# Fitting a minibinder to a dTTP/UTP pyrophosphatase

The target is the dTTP/UTP pyrophosphatase of an Acidobacteriota bacterium: MATGRSAGDACPAEQTGKEGGGRREWVLASASPRRHEILARLGLRFSVDPSGMTEPPRDPAESPAAYALRVARLKARETGARHPGALVLAADTIVVLDDDILGKPEGRSGARAMLGRLGGRWHEVLSGISLLDTARGALHSTCGRARVHFRALSREEVEWYLDTGEYRDKAGAYGVQGYAALFIDRIEGCYFNIVGFPVAAFEALCREAGVDLRSHLATGQADPPTPSPAFRAAV

The starting design is a 71-residue minibinder: SRRRRIAELNREIRELQAQMDDLMAQILALERKRIQGRSTAADRRRYRRLMRQLQEVWEEFKEVVKRRFRQ

Computed backbone of the complex, before any changes:
């Protein structure tokens, strides 16, 4: 009596060619060019399949860190549904001032208001990251943290920065690697968290998940990863 | 002219961004060695030097952006 298995299941070598011949498949559930670049330079090999979900609103009693974690988990699950047997990595980075999450600005006036609030003050940059093992259905998450201080800002500086257009797609209306350098006089914590991916938190997350990150990183310079479709579409 | 000065400053900004990217890549390579348990004392000294260099290039970048703002 047939057990319902195909003839291919009788050949161990064919099955080992799918997943047993090497490292686990990694999928990055993010369109961020910076996250892509950081992971590639760290030596990880992965494909990119961004989450297409709409980010939910913050729940009333939810801390900013809890929100960043929840969004990262949702992104991992949304992408993970398409990738059986994979390690799916998702992230969400937010700017926090006085327990308020400063999201992407609504137009120029929204950006002006955010920058006005940030001026002369410390704020936090939180990155929630999640690792979903779709083979086991196991989900682990952690949150990386950094602090950024803006010096006092003149109206002329703010309007000049807004003229660059750099604010349009960024939490808190700014990015650390661009013209907002004009505003930043001090950073405490992991620079990579501010750029968009908390490397130290990622390492800790892998340990919690029982994933041997050491075996998944290249020992020398690897070939550049295939550019994601999002790199071409981000403009 | 003002247009030429702006173009020169924009080029300098891109060059400094490229320098910071290169320093980041070297720092990440050392992070990879550390994660793999292969970091030496020399690697840790190099890491500290690279972090200082990144800070120095960042400070220069801020000054060039300030000049660009004033144009």
């Amino acid at each position: 009596m047939a057990t319902g298995r195909s003839a291919g299941d009788a050949c161990p070598a064919e099955q080992t060619g799918k997943e047993g011949g090497g490292r686990r498949e990694w999928v990055l559930a993010s369109a961020s060019p910076r996250r892509h670049e950081i992971l590639a330079r760290l030596g990880l090999r992965f494909s990119v399949d961004p989450s297409g979900m709409t980010e939910p609103p913050r729940d009333p009693a939810e801390s900013p860190a809890a929100y960043a974690l929840r969004v990262a988990r949702l992104k991992a699950r949304e992408t993970g549904a398409r990738h059986p047997g994979a390690l799916v990595l998702a992230a969400d980075t937010i700017v926090v001032l006085d327990d308020d999450i400063l999201g992407k600005p609504e137009g120029r006036s929204g950006a002006r208001a955010m920058l006005g609030r940030l001026g002369g003050r410390w704020h936090e940059v939180l990155s929630g990251i999640s690792l979903l093992d779709t083979a086991r259905g196991a989900l682990h998450s952690t949150c990386g943290r950094a602090r950024v201080h803006f010096r006092a800002l003149s109206r002329e500086e703010v309007e000049w920065y807004l003229d660059t257009g750099e604010y349009r797609d960024k939490a808190g209306a700014y990015g650390v690697q661009g013209y907002a350098a004009l505003f930043i006089d001090r950073i405490e914590g992991c620079y990579f968290n501010i750029v968009g991916f908390p490397v130290a938190a990622f390492e800790a997350l892998c340990r919690e998940a029982g994933v041997d990150l050491r075996s998944h990183l290249a020992t020398g310079q690897a070939d550049p990863p295939t550019p994601s479709p999002a790199f071409r579409a981000a403009v | 002219s003002r247009r030429r000065r702006i173009a020169e400053l924009n080029r300098e900004i891109r060059e400094l961004q490229a320098q910071m990217d290169d320093l980041m890549a070297q720092i990440l390579a050392l992070e990879r060695k550390r994660i793999q348990g292969r970091s030496t004392a020399a690697d840790r000294r190099r890491y500290r030097r690279l972090m200082r260099q990144l800070q120095e290039v960042w400070e220069e970048f801020k000054e060039v952006v300030k000049r660009r703002f004033r144009q």

The binder's first helix runs from target Y179 past R34, I38, R41 and L42 to the region of E203, L213 and L217. Its second helix lies along target W160 and the stretch from G178 to I184.

All structures and effects on binding here are computational predictions, not measurements. Each trial mutates the parent, the best binder so far.

## The second helix and its neighbours

Does F61L/F69E weaken binding? Binder F61 rests on target G178 and A181, and F69 on target E156, E157, W160 and L182. No, predicted binding looks unaffected, and the parent stays. L61 keeps only target A181, and E69 only W160, so neither ring seems essential.

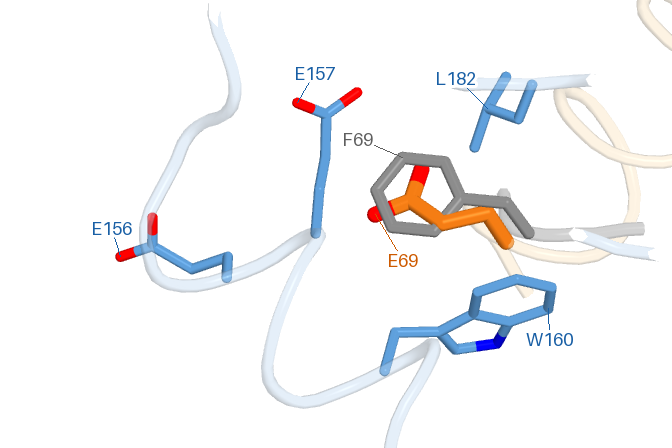
F69E beside target E156, E157, W160 and L182, with the old side chain gray, the new one orange and target residues blue. Throughout, dashed lines are the polar contacts of just the one model drawn; the discussion ignores those that don't recur across predictions.

Does F61E/K62R strengthen binding? Both original residues lie against target A181. No, computed binding stays about the same, and the pair is set aside. Both replacements still touch A181, and R62 adds target I184 and D185, hydrogen-bonding to the I184 backbone. Losses elsewhere, including binder D21's salt bridge to target R34, may offset this.

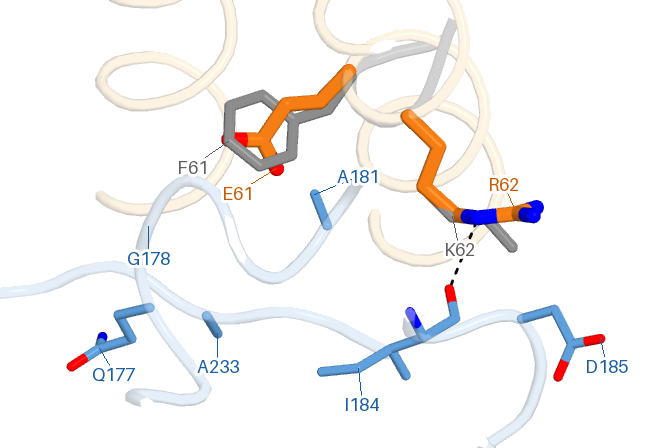
K62R and F61E near target A181, I184 and D185.

How would A29P/W58F change engagement with the target? Binder A29 has no steady contact, while W58 leans on target I184. It strengthens predicted engagement, and this variant becomes the parent. F58 settles against target A181 and I187, and binder L54 gains target Y191. P29 only grazes target R41. The smaller ring may suit this hydrophobic patch, though the two mutations are not tested apart.

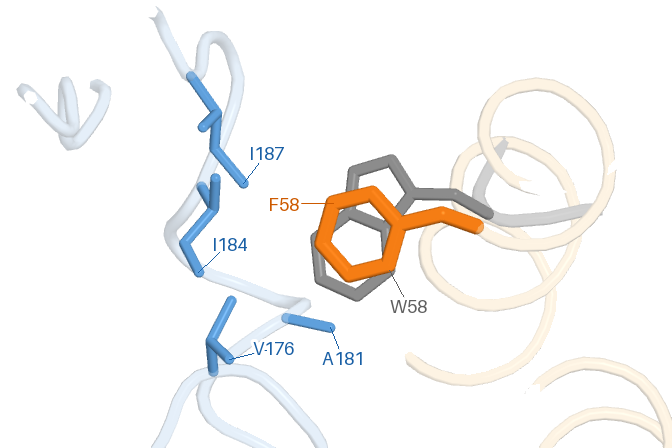
W58F among target V176, A181, I184 and I187.

Is the N10D/F58V variant predicted to bind more weakly than the parent, or more strongly? Binder N10 brushes target Y179, and F58 sits on target A181 and I187. More weakly, the model predicts, so it is dropped. D10 has no steady partner, V58 hardly reaches A181, and binder L54 loses target Y191. Valine is probably too short for the patch, although the new charge at 10 may contribute.

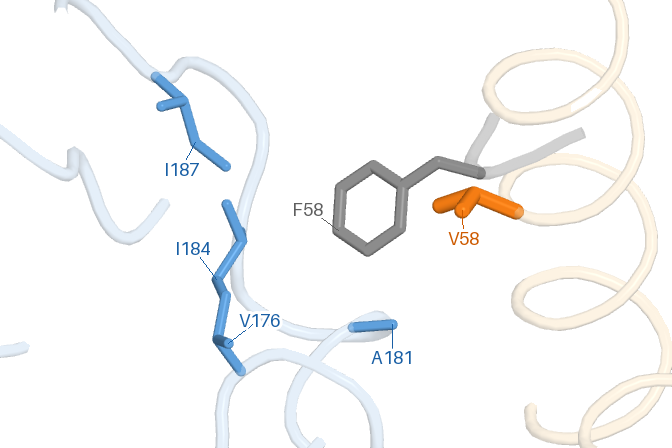
F58V with target V176, A181, I184 and I187.

## Along the first helix

Would I35N/Q36V be preferred over the parent? Binder I35 nestles among target L42, E203, L213 and L217, while Q36 hydrogen-bonds to the target backbone at R214, L217 and A218. No, the parent is predicted to bind far better. The binder shifts, leaving N35 skimming target A200 and R207, and V36 skimming R207. A polar group replaces a hydrophobic anchor, and valine's side chain cannot hydrogen-bond; either could explain the result.

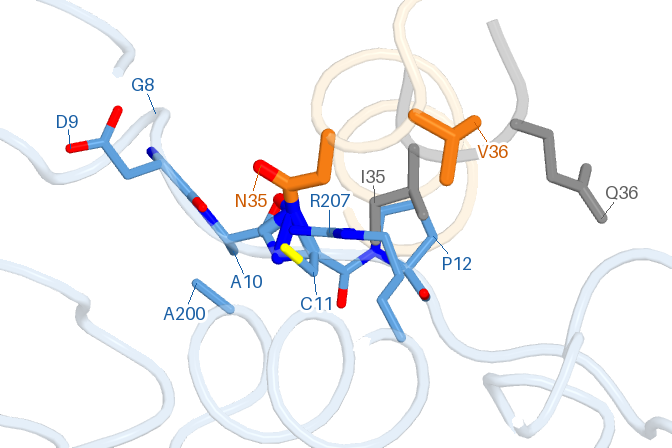
I35N and Q36V, with the old binder laid onto the new pose, near target A200, R207 and G8 through P12.

Does E31M/F61L weaken binding? Binder E31 touches target F192 and sits near the like-charged target E203, while F61 covers target Q177, G178 and A181. No, it strengthens predicted binding, and both mutations pass into the new parent. M31 lies on target F192 and V199, L61 keeps A181, and binder M20 gains target Y191. Trading charge repulsion for hydrophobic contact is a plausible reason, but E31M is never tested alone.

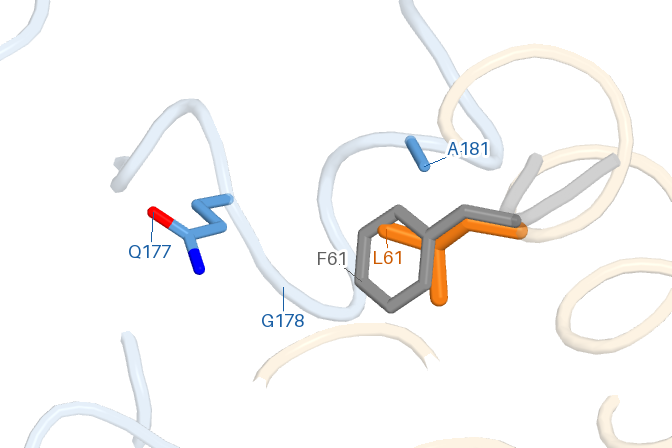
F61L beside target Q177, G178 and A181.

Does M24Q/R32G strengthen binding? Binder M24 rests on target Y191 and F192; R32 lies along target L42 and L217 and hydrogen-bonds to the target's G220 backbone. No, modelled binding stays about the same, and the parent stands. Q24 keeps both rings and adds a hydrogen bond to target Q177, while G32 retains only faint contact. The arginine may be dispensable, or Q24 may compensate.

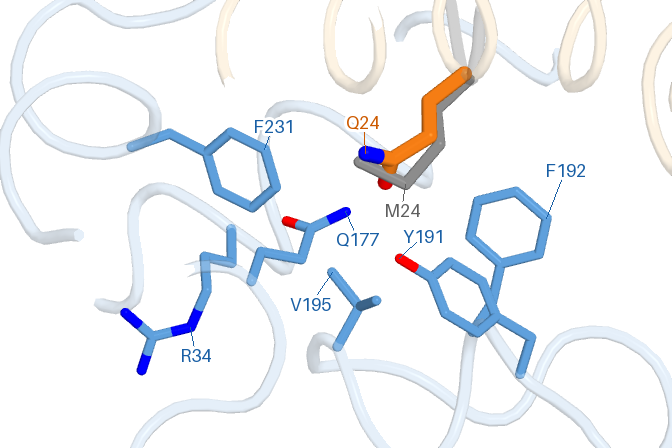
M24Q near target Q177, Y191 and F192.

How would M24Q/K66R change engagement? Binder M24 again starts on target Y191 and F192, and K66 on target L182. It leaves predicted engagement unchanged, so neither mutation is kept. R66 holds L182, and Q24 hydrogen-bonds to target Q177 and Y191. As in the previous trial, binder M20 loses target Y191 and F58 loses target I187, perhaps cancelling the polar gains.

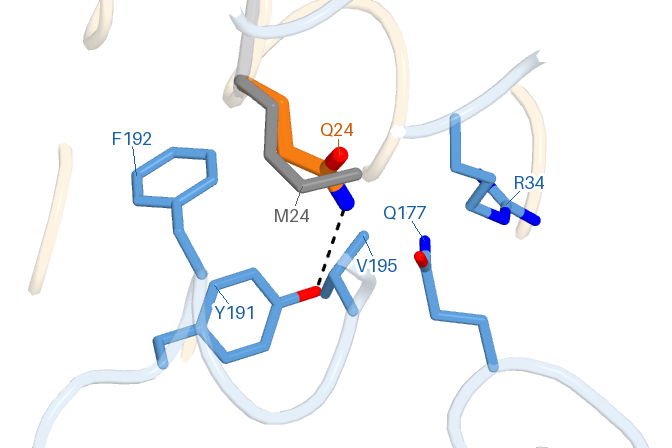
M24Q with target R34, Q177, Y191, F192 and V195.

## Around the target's W160 and R41

Would the V65I/R68L variant be expected to bind more weakly or more strongly? Binder V65 fits against target W160, Y179 and L182, and R68 against W160. Probably neither; the two designs are predicted to be roughly equal, and the parent remains. I65 keeps the same partners, and L68 touches both W160 and Y179. This surface apparently accepts modest aliphatic side chains and does not need the arginine's charge.

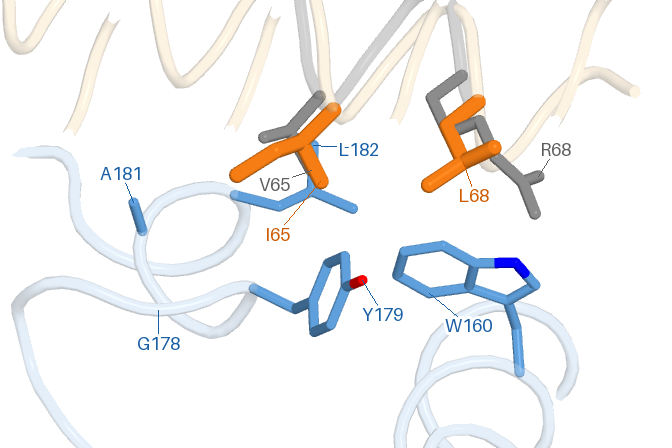
V65I and R68L near target W160, Y179 and L182.

Would D21Y/L28F be preferred over the parent? Binder D21 forms a salt bridge with target R34 and touches target F231; L28 sits among target I38, R41 and F192. No, the parent is expected to bind better. Y21 gives up the bridge for hydrogen bonds to target E37 and R41, and F28 adds target L42. Binder N10, M20 and F58 all lose contacts, suggesting that the added bulk disturbs the wider fit.

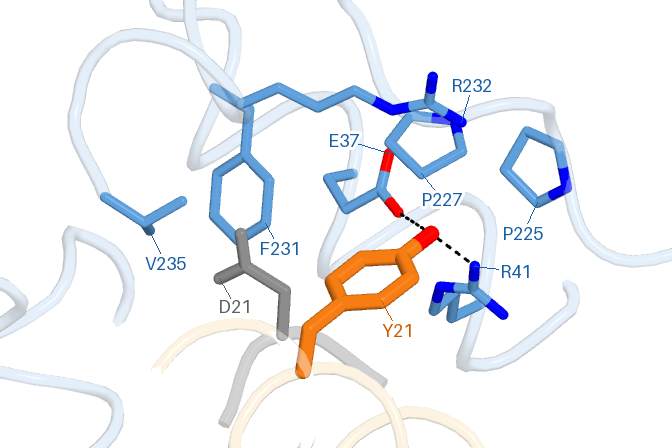
D21Y near target E37, R41, P227 and F231.

Does I27M/V65Y weaken binding? Binder I27 touches target F192, and V65 touches target W160, Y179 and L182. Yes, predicted binding falls sharply, and the variant is discarded. M27 keeps F192. Y65 leaves W160 and hydrogen-bonds to the target's G178 backbone, while binder L61 loses target A181. Since isoleucine is tolerated at 65, the likelier problem is a ring too large for the space.

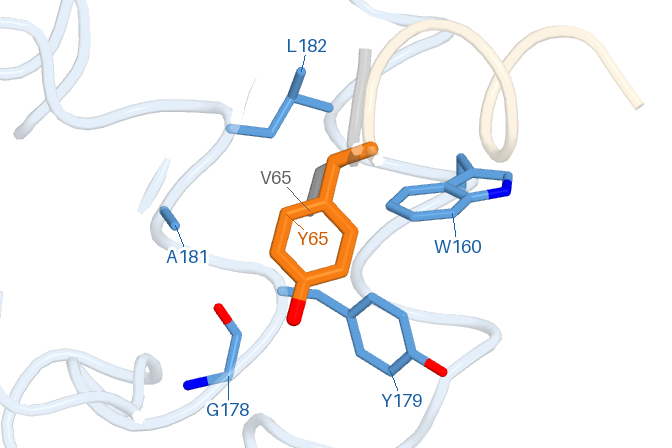
V65Y among target W160, G178, Y179, A181 and L182.

Does P29K/F69W strengthen binding? Binder P29 grazes target R41, and F69 covers target E156, E157, W160 and L182. No, computed binding stays about the same, and the parent is retained. K29 forms a salt bridge with target D223, and W69 keeps the same neighbours. D223 lies in a loop, where mobility may limit what a bridge is worth.

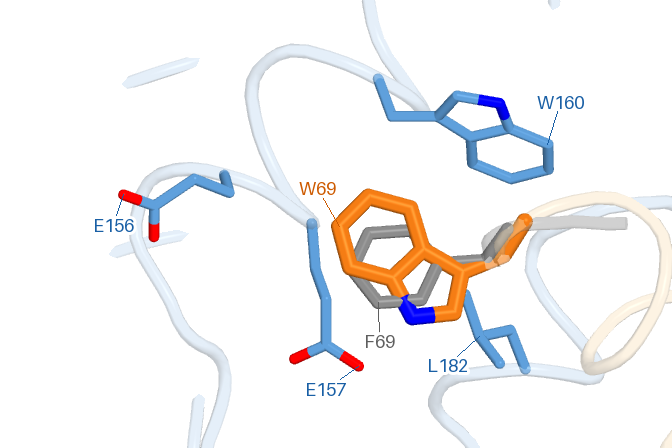
F69W against target E156, E157, W160 and L182.

## Polar contacts and the end of the second helix

How would Q17N/R38Q change engagement? Binder Q17 hydrogen-bonds to the target's Q177 backbone, and R38, in the binder's loop, brushes target A218 and T219. It leaves modelled engagement unchanged, and the pair is not adopted. The shorter N17 loses its bond, and Q38 has no steady contact. Neither interaction seems critical, though a new bond from binder K62 to the target's D185 backbone may compensate.

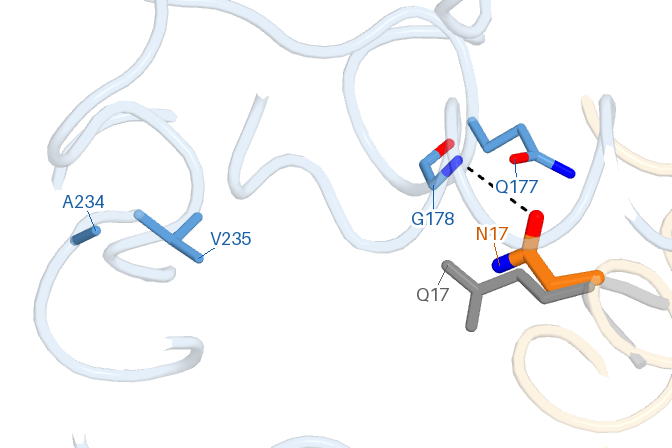
Q17N near target Q177 and G178.

Is the K62V/R68Y variant predicted to bind more weakly or more strongly? Binder K62 touches target A181 and hydrogen-bonds to the target's I184 backbone, while R68 rests on target W160. Far more weakly, by prediction, so the parent stays. V62 touches only target L182, Y68 finds no steady partner, and binder V65 also loses W160. The missing hydrogen bond, the uncovered tryptophan or both may be responsible.

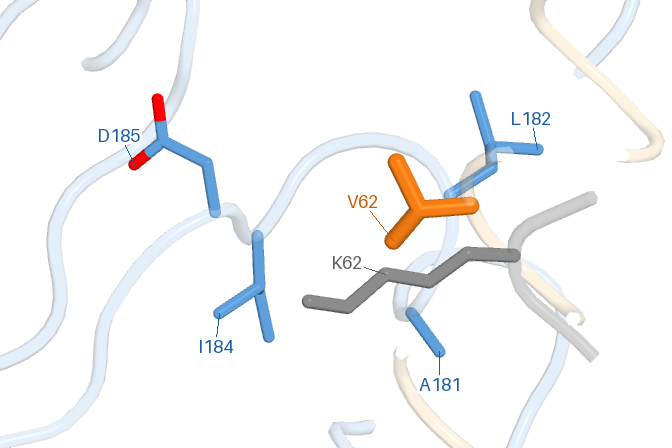
K62V with target A181, L182, I184 and D185.

Would P29L/R68M be preferred over the parent? Binder P29 scarcely meets target R41, and R68 lies on target W160. No; neither design is predicted to bind better, and the parent carries on. L29 reaches target P224, and M68 touches target W160 and Y179. As with leucine, a flexible nonpolar chain at 68 seems able to stand in for arginine's hydrocarbon stem.

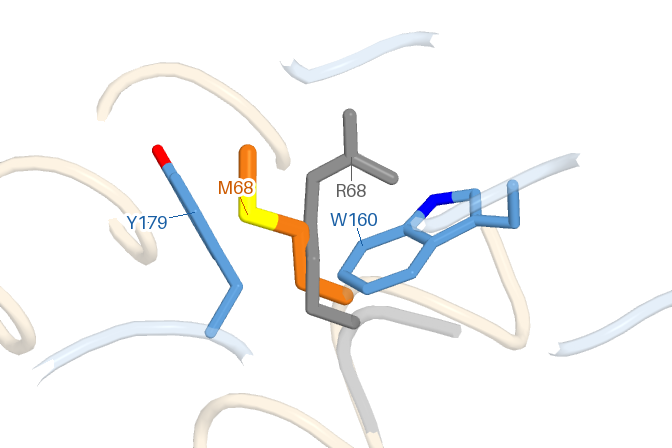
R68M beside target W160 and Y179.

## Hydrophobic contacts on both helices

Does L28I/L61I weaken binding? Binder L28 contacts target I38, R41 and F192, and L61 contacts target A181. Yes, in the model it does, and both leucines stay. The isoleucines keep those partners and I28 adds target L42, so the contacts do not explain the loss. Isoleucine branches closer to the backbone, which may suit these helical positions less well.

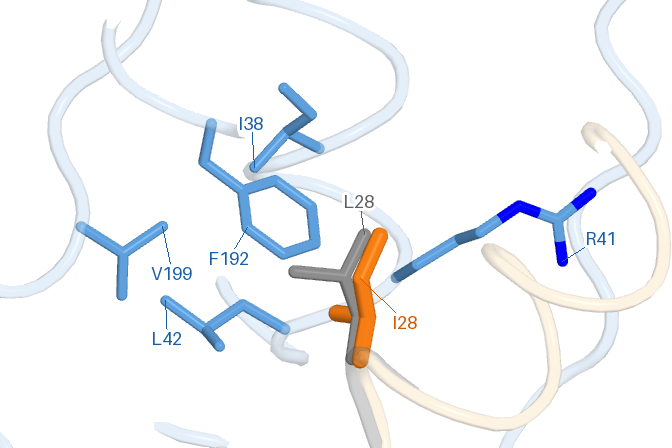
L28I among target I38, R41, L42, F192 and V199.

Does L28V/L61W strengthen binding? Again binder L28 starts against target I38, R41 and F192, and L61 against target A181. No, predicted binding gets much weaker, and the variant is rejected. No reliable bound arrangement emerges, so new contacts cannot be assigned. Valine might underfill its site, or tryptophan might crowd its own.

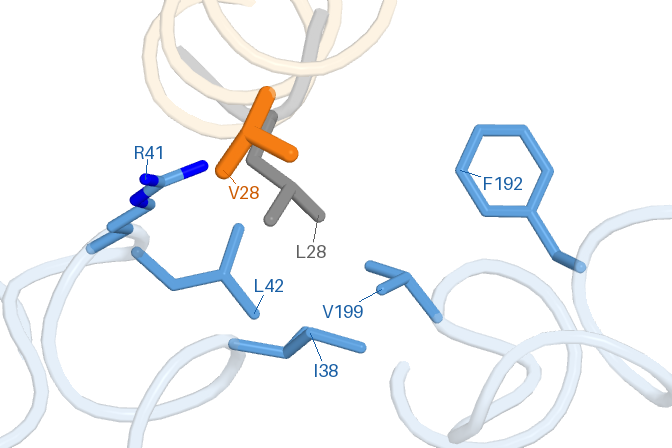
L28V with target I38, R41, L42, F192 and V199.

How would I13F/R68P change engagement? Binder I13 rests on target Y179, and R68 on target W160. It greatly weakens predicted engagement, and the parent is kept. F13 retains Y179 and adds target G178, but P68 has no steady contact, and binder V65 loses both W160 and Y179. Proline may distort the end of the helix, though crowding by F13 is also possible.

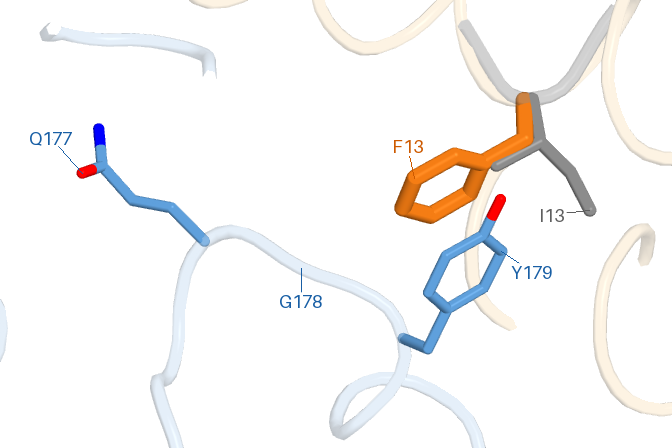
I13F near target Q177, G178 and Y179.

## What the target wants

The best design carries A29P/E31M/W58F/F61L, and it is predicted, in a confidently modelled complex, to bind better than the start: SRRRRIAELNREIRELQAQMDDLMAQILPLMRKRIQGRSTAADRRRYRRLMRQLQEVFEELKEVVKRRFRQ

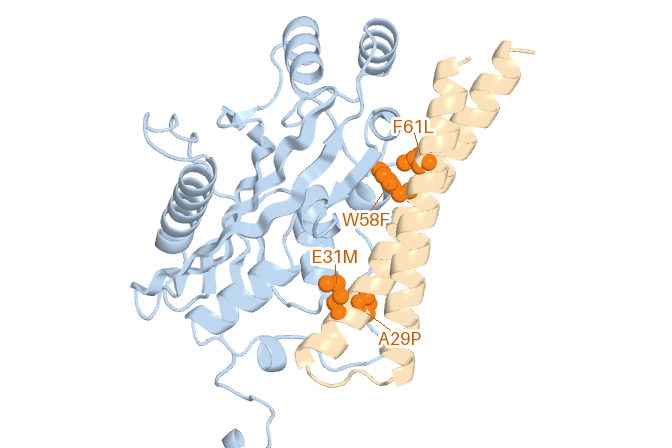
The whole final complex, with the target pale blue, the binder pale orange and side chains that differ from the start as orange spheres.

Because mutations come in pairs, single-position preferences are inferences. On the first helix, the predictions favor leucine at 28 against target I38, R41 and F192, and methionine at 31 over target F192 and V199. They also favor keeping I35 against target L213 and L217, Q36 bonded to the nearby target backbone, and D21 paired with target R34.

On the second helix, they favor phenylalanine at 58 for target A181, I184 and I187, and valine or isoleucine at 65 for target W160, Y179 and L182. Lysine or arginine at 62 can reach the target's I184 backbone, and arginine, leucine or methionine at 68 keeps contact with W160. Binder positions 24, 29, 32 and 69 appear more forgiving.

The predictions argue against an acid at 31 near target E203, a short side chain at 58, tyrosine at 65, tyrosine or proline at 68, and replacing the 35 and 36 pair with asparagine and valine. Overall, they favor well-fitted hydrophobic side chains over extra bulk or additional polar contacts.